Target, a YlxR family protein from Armatimonadota: MARLRTCVGCGQRLQQDDLLRIKCVEDRPQIVGARTSLPGRSAYVCPSEGCVRAAGKGRRLQRTLRREFKRGDVEGLIEELLCKLR

Starting minibinder: HKSVEEIFEELAEAEPESVDEFVEALNRLYLKYKDEEDEEFMMMAIAFDNLIEMIEEGYEVSEEEFDEIFPESEEVKEIAKRIYENIKKNQ

This is the structural model for those sequences.
Amino acid sequence: MARLRTCVGCGQRLQQDDLLRIKCVEDRPQIVGARTSLPGRSAYVCPSEGCVRAAGKGRRLQRTLRREFKRGDVEGLIEELLCKLR
Amino acid sequence: HKSVEEIFEELAEAEPESVDEFVEALNRLYLKYKDEEDEEFMMMAIAFDNLIEMIEEGYEVSEEEFDEIFPESEEVKEIAKRIYENIKKNQ
């Protein structure tokens, strides 16, 4: 069965395996692998610069992961992702 | 202009009886309303994705979990609980 998830950047529903997966790890938002043993909520983002930047706007990650991250930690994640996509 | 609550009431009205039907109903609802809606619609669809993930993992979803998934609207939380109970009774 298709396991679609909503991208927090663009709002499109895409196959889970085609999306970047973000979790709260050590009180920070972090990208995780497809087979993580970590429990908890996930946020999904298209692997594109536009969606990655949009995911860091507002309170999207905080609302999705139900955690109040420091602004710098969200910005740090976004920069890490943008560097990897380049 | 329908509220997020009115939109997601349509999801409950589909009366999905399985996780697969739930996902399909959410997909249809999303396609129907995505051009009319903004960040709040997107974030609520994501909340329903979280509920789906819990059901797929075999969790019994507690009242505390419903509060955490749907903290901003009692009406949407009750919609989600109706869907969950219908799926649970047909498992």

The site was rich in arginine. It spanned target strands carrying R5, T6, R13, R21 and Y44, loops carrying R3, V8, P39 to S42 and R66, and a helical patch with R60, R63 and T64. The binder faced it with helices 2, 3 and 4. All structures and binding effects here were computed, not measured. Each step changed the best design so far and was judged against it.

Given V23A+I69L, the binder was predicted to bind much better. In helix 2, A23 rested against target R3, where valine had only grazed target A2. In helix 4, L69 packed against target R41 in place of a backbone hydrogen bond to target R66. Binder N50 and E53 also gained hydrogen bonds to target S42, and binder E57 paired with target R21, suggesting better seating overall. Both substitutions were kept.

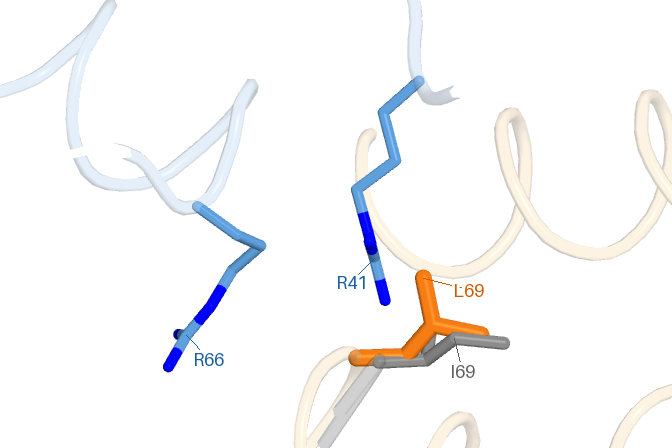
I69L near target R41 and R66, with the old side chain gray, the new one orange and target residues blue. Each close-up shows one of several predicted models, with close polar atoms joined by dashes; the text follows the consensus of the predictions, so the two can differ.

The E40M+E68I variant's predicted affinity fell sharply. Methionine in helix 3 gave up the salt bridge to target R63, and isoleucine in helix 4 traded the one to target R41 for packing on target R66. Shedding acids opposite so basic a surface may have been the cost, though their shares could not be separated.

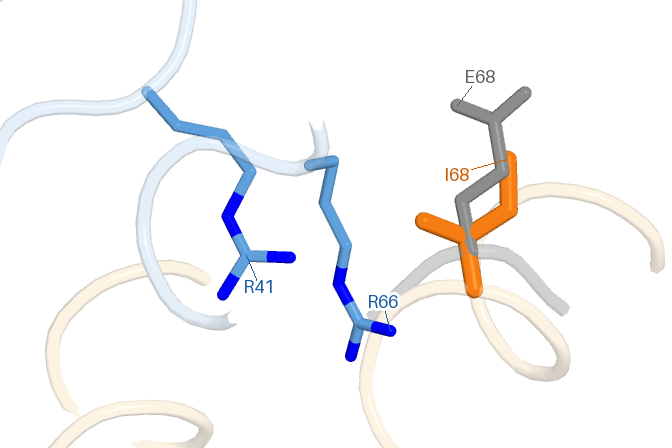
E68I near target R41 and R66.

D49Q+L69Y gave a binder likely on par with the best design so far. In helix 3, Q49 preserved the hydrogen bonds to target T6 and replaced the salt bridge to target R13 with a neutral hydrogen bond. Y69 still lay against target R41, and its backbone reached target R66. The pair was not adopted.

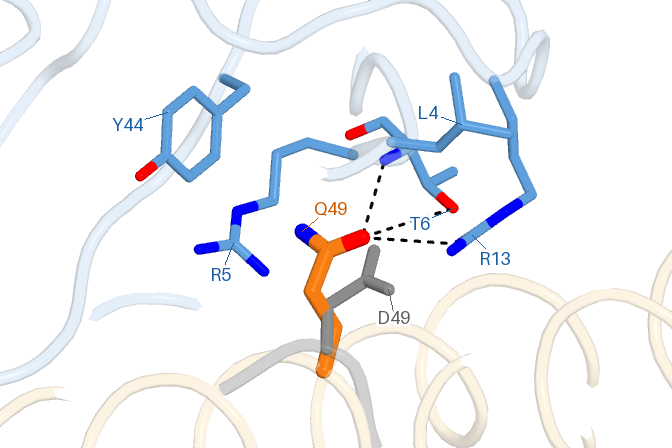
D49Q among target L4, R5, T6, R13 and Y44.

In silico, D49P+I52L lowered affinity greatly. Proline could neither hydrogen-bond to target T6 nor pair with target R13, and it tends to distort a helix. Nearby position 52 hardly met the target with either side chain. The binder shifted, and its helix 2 lost contacts with target R3 and R13.

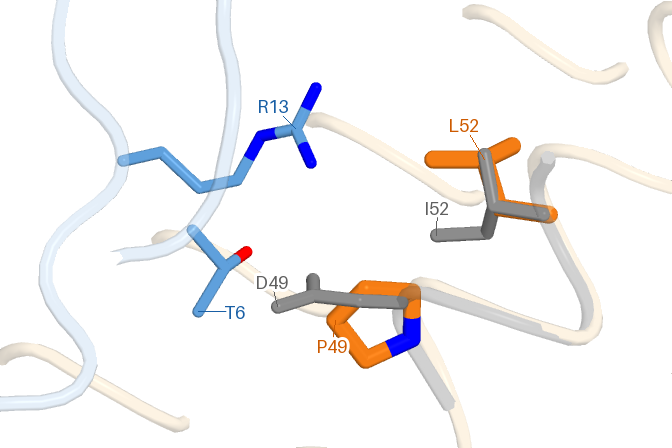
D49P+I52L near target T6 and R13, with the old binder overlaid on the new pose.

Our model suggested that D49E+E53Q strongly hindered recognition. The longer E49 formed salt bridges with target R5 and R13 but lost the hydrogen bonds to target T6. A turn along helix 3, Q53 held only the backbone of target S42, releasing target R21 and Y44. Charge at 49 apparently could not make up for these losses.

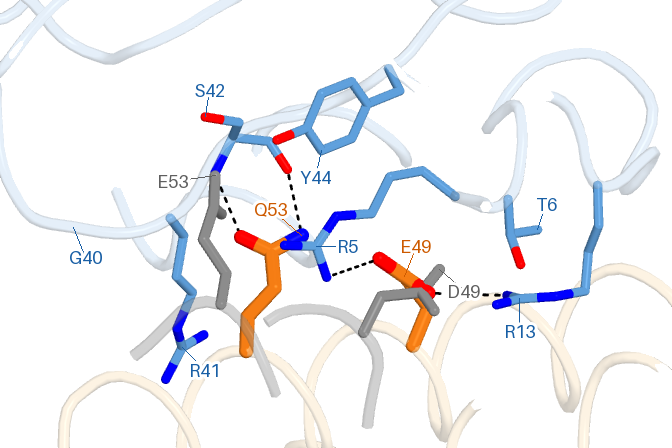
D49E+E53Q among target R5, T6, R13, G40, R41, S42 and Y44.

E53R+E68I rendered the binder far less potent in prediction. R53 abandoned target R21 and Y44 and brought a positive charge close to target R5, which probably repelled it. I68 touched target R66 but lost glutamate's backbone bond to it, along with the salt bridge to target R41.

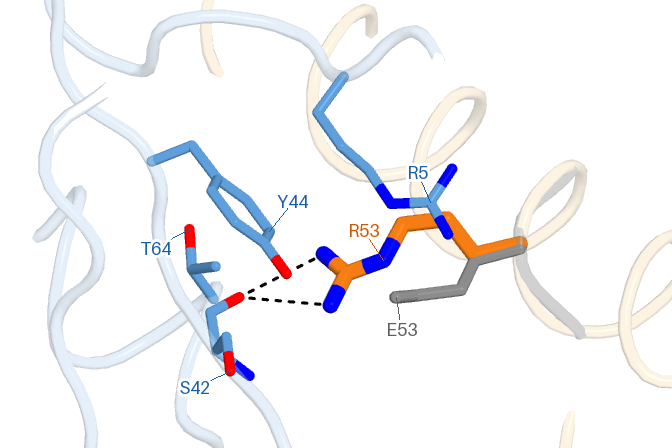
E53R near target R5, S42, Y44 and T64, with the old binder overlaid on the new pose.

With V19A+E72K, the binder was expected to bind much worse. In the loop after helix 4, lysine turned a salt bridge with target R63 into a meeting of like charges, and neighbouring binder residues lost contacts with target R66. Position 19 in helix 2 only brushed target R3 before and after. Either substitution could have been responsible.

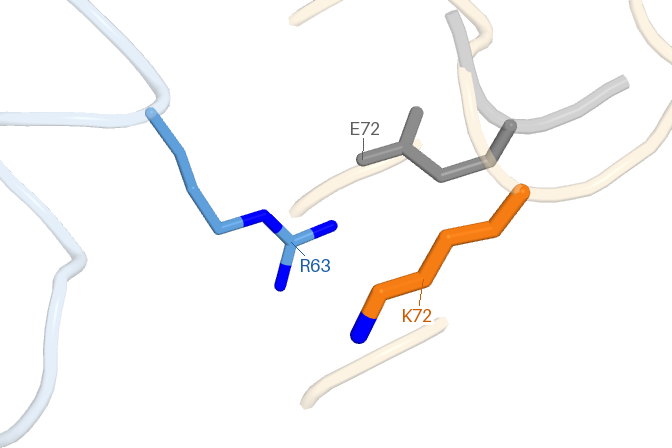
E72K beside target R63.

The E36L+M54F variant's computed affinity increased. M54 in helix 3 had made no lasting contact, whereas F54 lay against target G40 and R41. A flat ring suits the exposed backbone of glycine and the long stem of arginine, making it the likelier contributor, since position 36 stayed clear of the target. Both were carried forward.

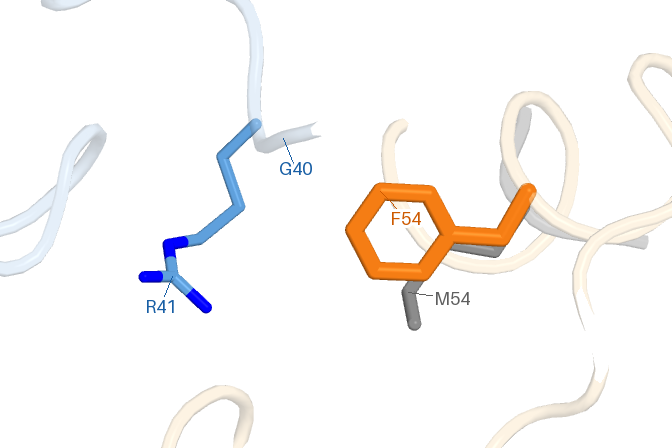
M54F beside target G40 and R41.

D49Q+E65D produced a likely much poorer binder. Q49 still bonded to target R13 and the backbone of target T6, but not to that threonine's side chain. In helix 4, the shorter D65 lost the salt bridge to target R41. Since D49Q had been tolerated alongside L69Y, lost reach at 65 was the stronger suspect.

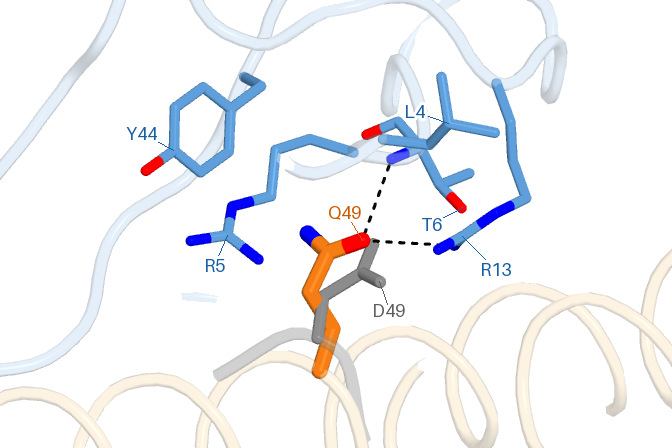
D49Q among target L4, R5, T6, R13 and Y44.

In silico, Y59F+E72R left affinity about the same. In the loop after helix 3, phenylalanine covered target P39 as tyrosine had, so the hydroxyl seemed dispensable. R72 exchanged the salt bridge with target R63 for like charges, which argued against charge reversal alone explaining the V19A+E72K result. Neither substitution was kept.

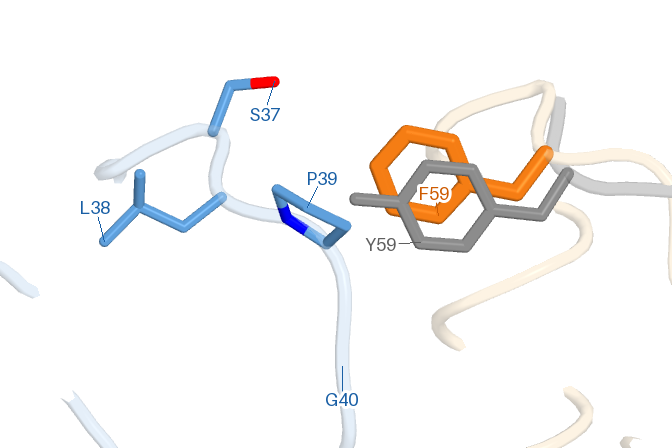
Y59F beside target S37, L38, P39 and G40.

Our model suggested that F54K+E68Q severely impaired recognition. Lysine removed the ring from target G40 and R41 and added positive charge near a basic loop. Q68 lost the salt bridge to target R41 and the backbone bond to target R66, bonding to target R41 through its backbone instead. Binder Y59 also left target P39, so the hold on that whole loop appeared to loosen.

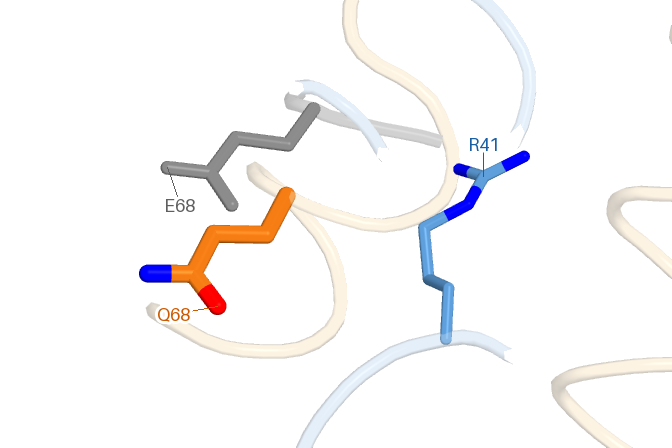
E68Q beside target R41.

E39N+I46Y, both in helix 3, made the modelled binder much less potent. Neutral N39 gave up salt bridges to target R60 and R63. Y46 met target T6, V8 and T64 just as isoleucine had, but its bulk may have disturbed the fit, since binder F54 and E65 both lost target R41.

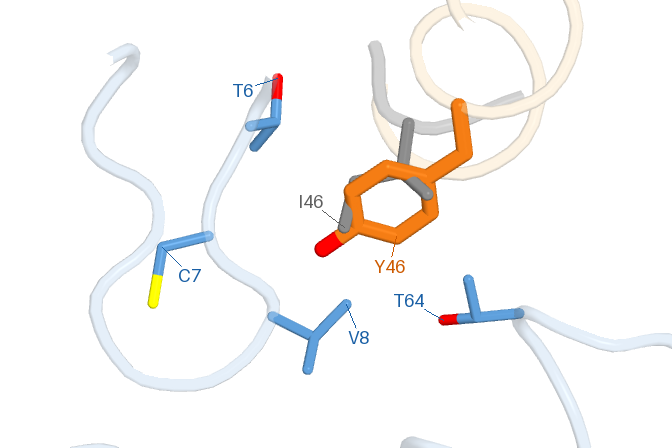
I46Y among target T6, C7, V8 and T64.

Given N27V+M42N, the binder was predicted to bind far worse. In helix 2, valine swapped a hydrogen bond to target R13 for packing on target L4. In helix 3, the short, polar N42 barely reached target G11, which methionine had covered. Binder Y30 stopped packing there too, suggesting that a shared nonpolar patch had opened.

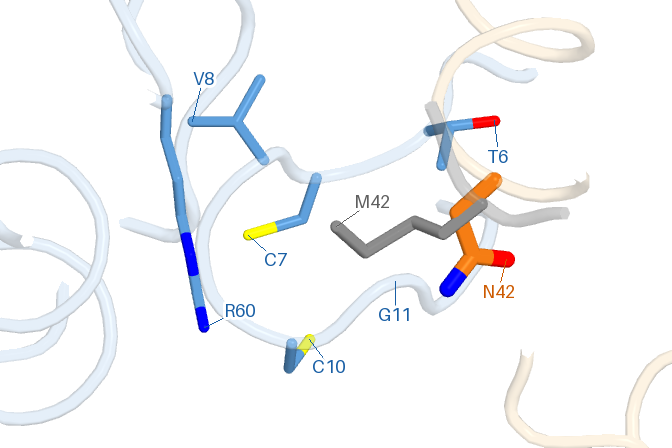
M42N near target T6, C7, V8, C10, G11 and R60.

The F54M+Y59E variant's predicted affinity decreased. Restoring methionine removed the packing on target G40 and R41, while glutamate scarcely met target P39. Even on this basic target, the loop seemed to prefer rings to an extra acid.

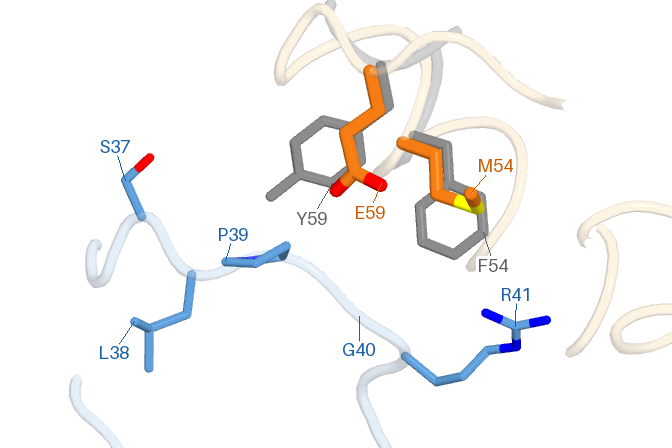
F54M+Y59E beside target S37, L38, P39, G40 and R41.

N27A+E53P gave a likely far weaker binder. Alanine could not hydrogen-bond to target R13. Proline erased the salt bridges to target R5 and R21 and the hydrogen bonds to target S42 and Y44. It may also have bent helix 3, as binder F54 and E56 lost contacts too.

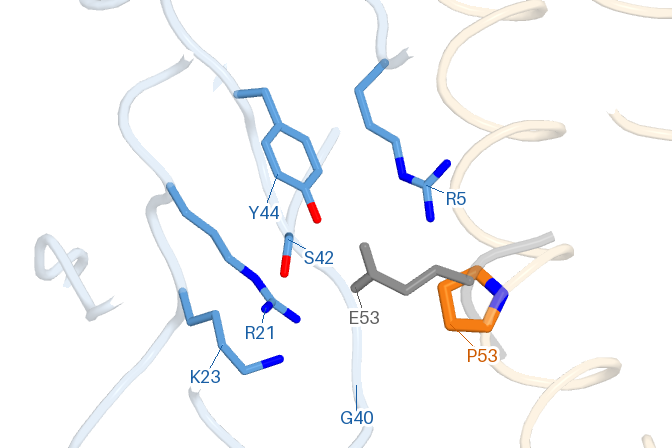
E53P among target R5, R21, K23, G40, S42 and Y44.

In silico, E68L+P71A raised affinity. L68 gave up the salt bridge to target R41 but packed against target R66 and kept its backbone bond there. In the following loop, A71 largely withdrew from target R66. Leucine suits a helix better than isoleucine, and removing proline may have relaxed the backbone, but neither was tested alone. An acid at 68 was evidently not essential, and both substitutions were kept.

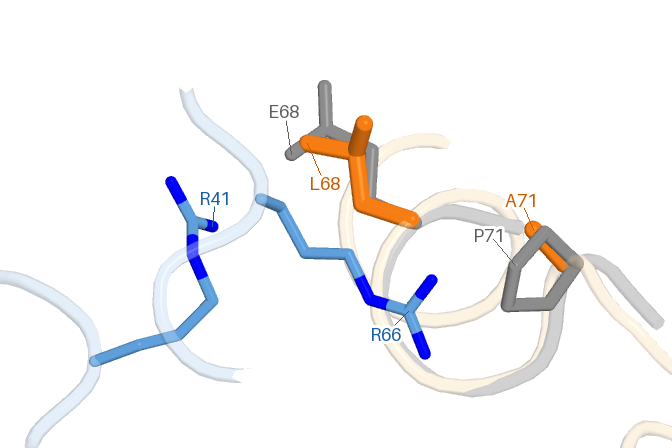
E68L+P71A near target R41 and R66.

Our model suggested that V19Q+L68Y greatly hindered recognition. Y68 retained leucine's contacts with target R66 and added packing on target R41, while Q19 remained at the fringe of target R3. The contacts did not explain the drop. Position 19 had also changed in an earlier large loss, so its valine might support the binder's own fold.

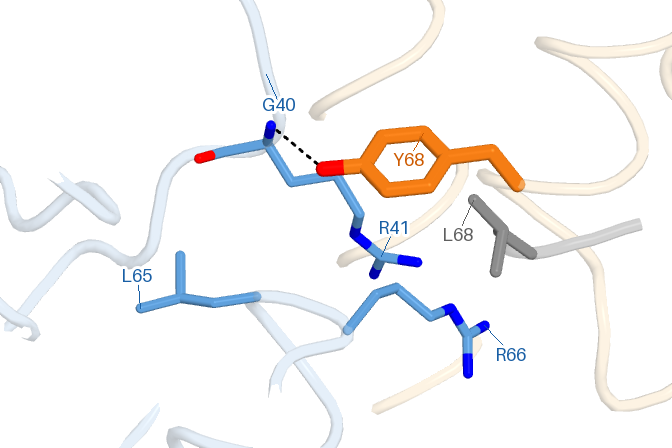
L68Y near target G40, R41, L65 and R66.

L26Y+E53R rendered the binder much less potent by prediction. In helix 2, Y26 kept the packing on target R13 and added a hydrogen bond to it. R53, however, replaced salt bridges with a positive charge near target R21 and K23, and binder E57 lost target R21. Repulsion probably outweighed any gain, in line with the earlier E53R variant.

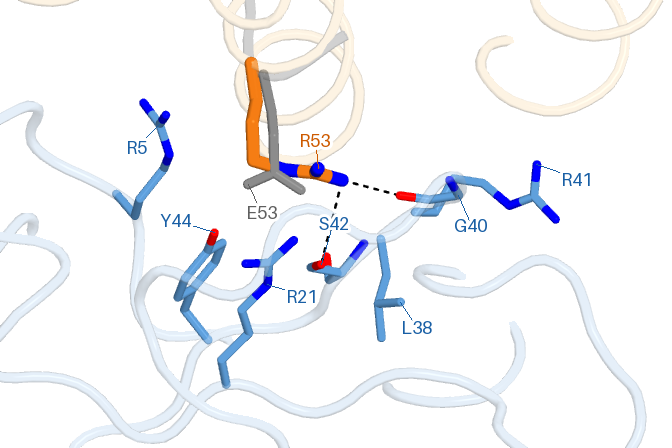
E53R among target R5, R21, L38, G40, R41, S42 and Y44.

With E40P+L69R, the binder was expected to bind much worse. P40 dropped the salt bridge to target R63 and put a proline into helix 3. R69 lost the packing on target R41 and the backbone bond to target R66, plausibly because a positive side chain was unwelcome between arginines.

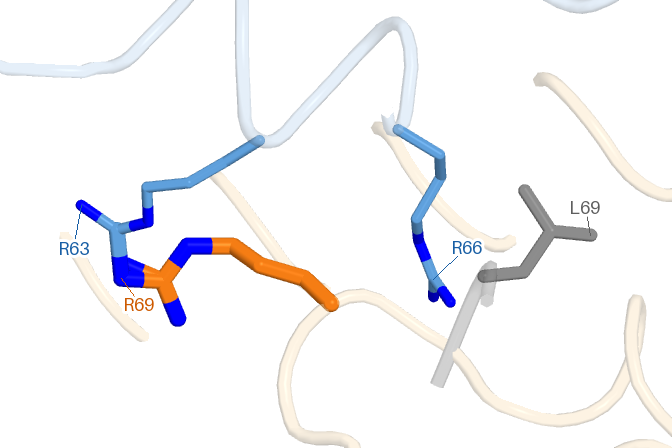
L69R near target R63 and R66, with the old binder overlaid on the new pose.

The best design overall carried V23A+E36L+M54F+E68L+I69L+P71A. It was predicted to bind far better than the start, with a confidently modelled interface.

Final sequence: HKSVEEIFEELAEAEPESVDEFAEALNRLYLKYKDLEDEEFMMMAIAFDNLIEFIEEGYEVSEEEFDLLFAESEEVKEIAKRIYENIKKNQ

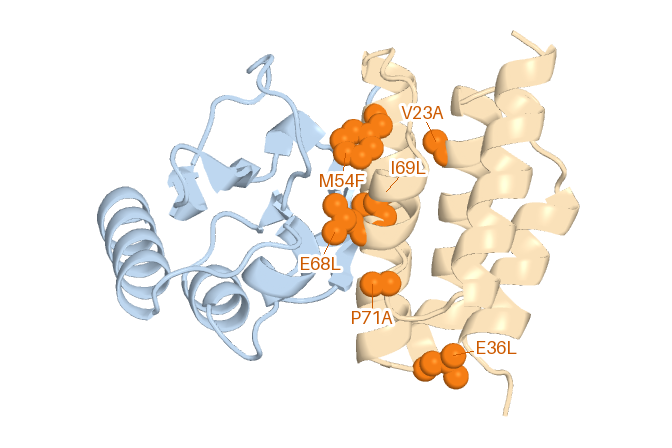
The final complex, with the target pale blue, the binder pale orange and side chains that differ from the start as orange spheres.

The predictions favored an acidic helix 3 flanked by well-fitted nonpolar side chains, although paired substitutions left individual contributions uncertain. At the centre, they favored binder E53 linking target R5, R21, S42 and Y44, and a side chain at 49 able to hydrogen-bond to target T6 while reaching target R13, with aspartate the safest. Binder E39, E40 and E65 were best left paired with target R60, R63 and R41, respectively, and binder N27 bonded to target R13.

For packing, they favored binder M42 and Y30 over target G11, binder I46 against target T6, V8 and T64, and rings at binder 54 and 59 along the target's P39 to R41 loop. The improved designs also placed binder A23 by target R3 and leucines at binder 68 and 69 against target R66 and R41. They disfavored proline in helix 3, any tested replacement of binder E53 or V19, and positive charge at binder 53, 54 or 69, while binder 72 tolerated arginine in one pairing. Extra contacts from larger side chains did not by themselves improve predicted binding.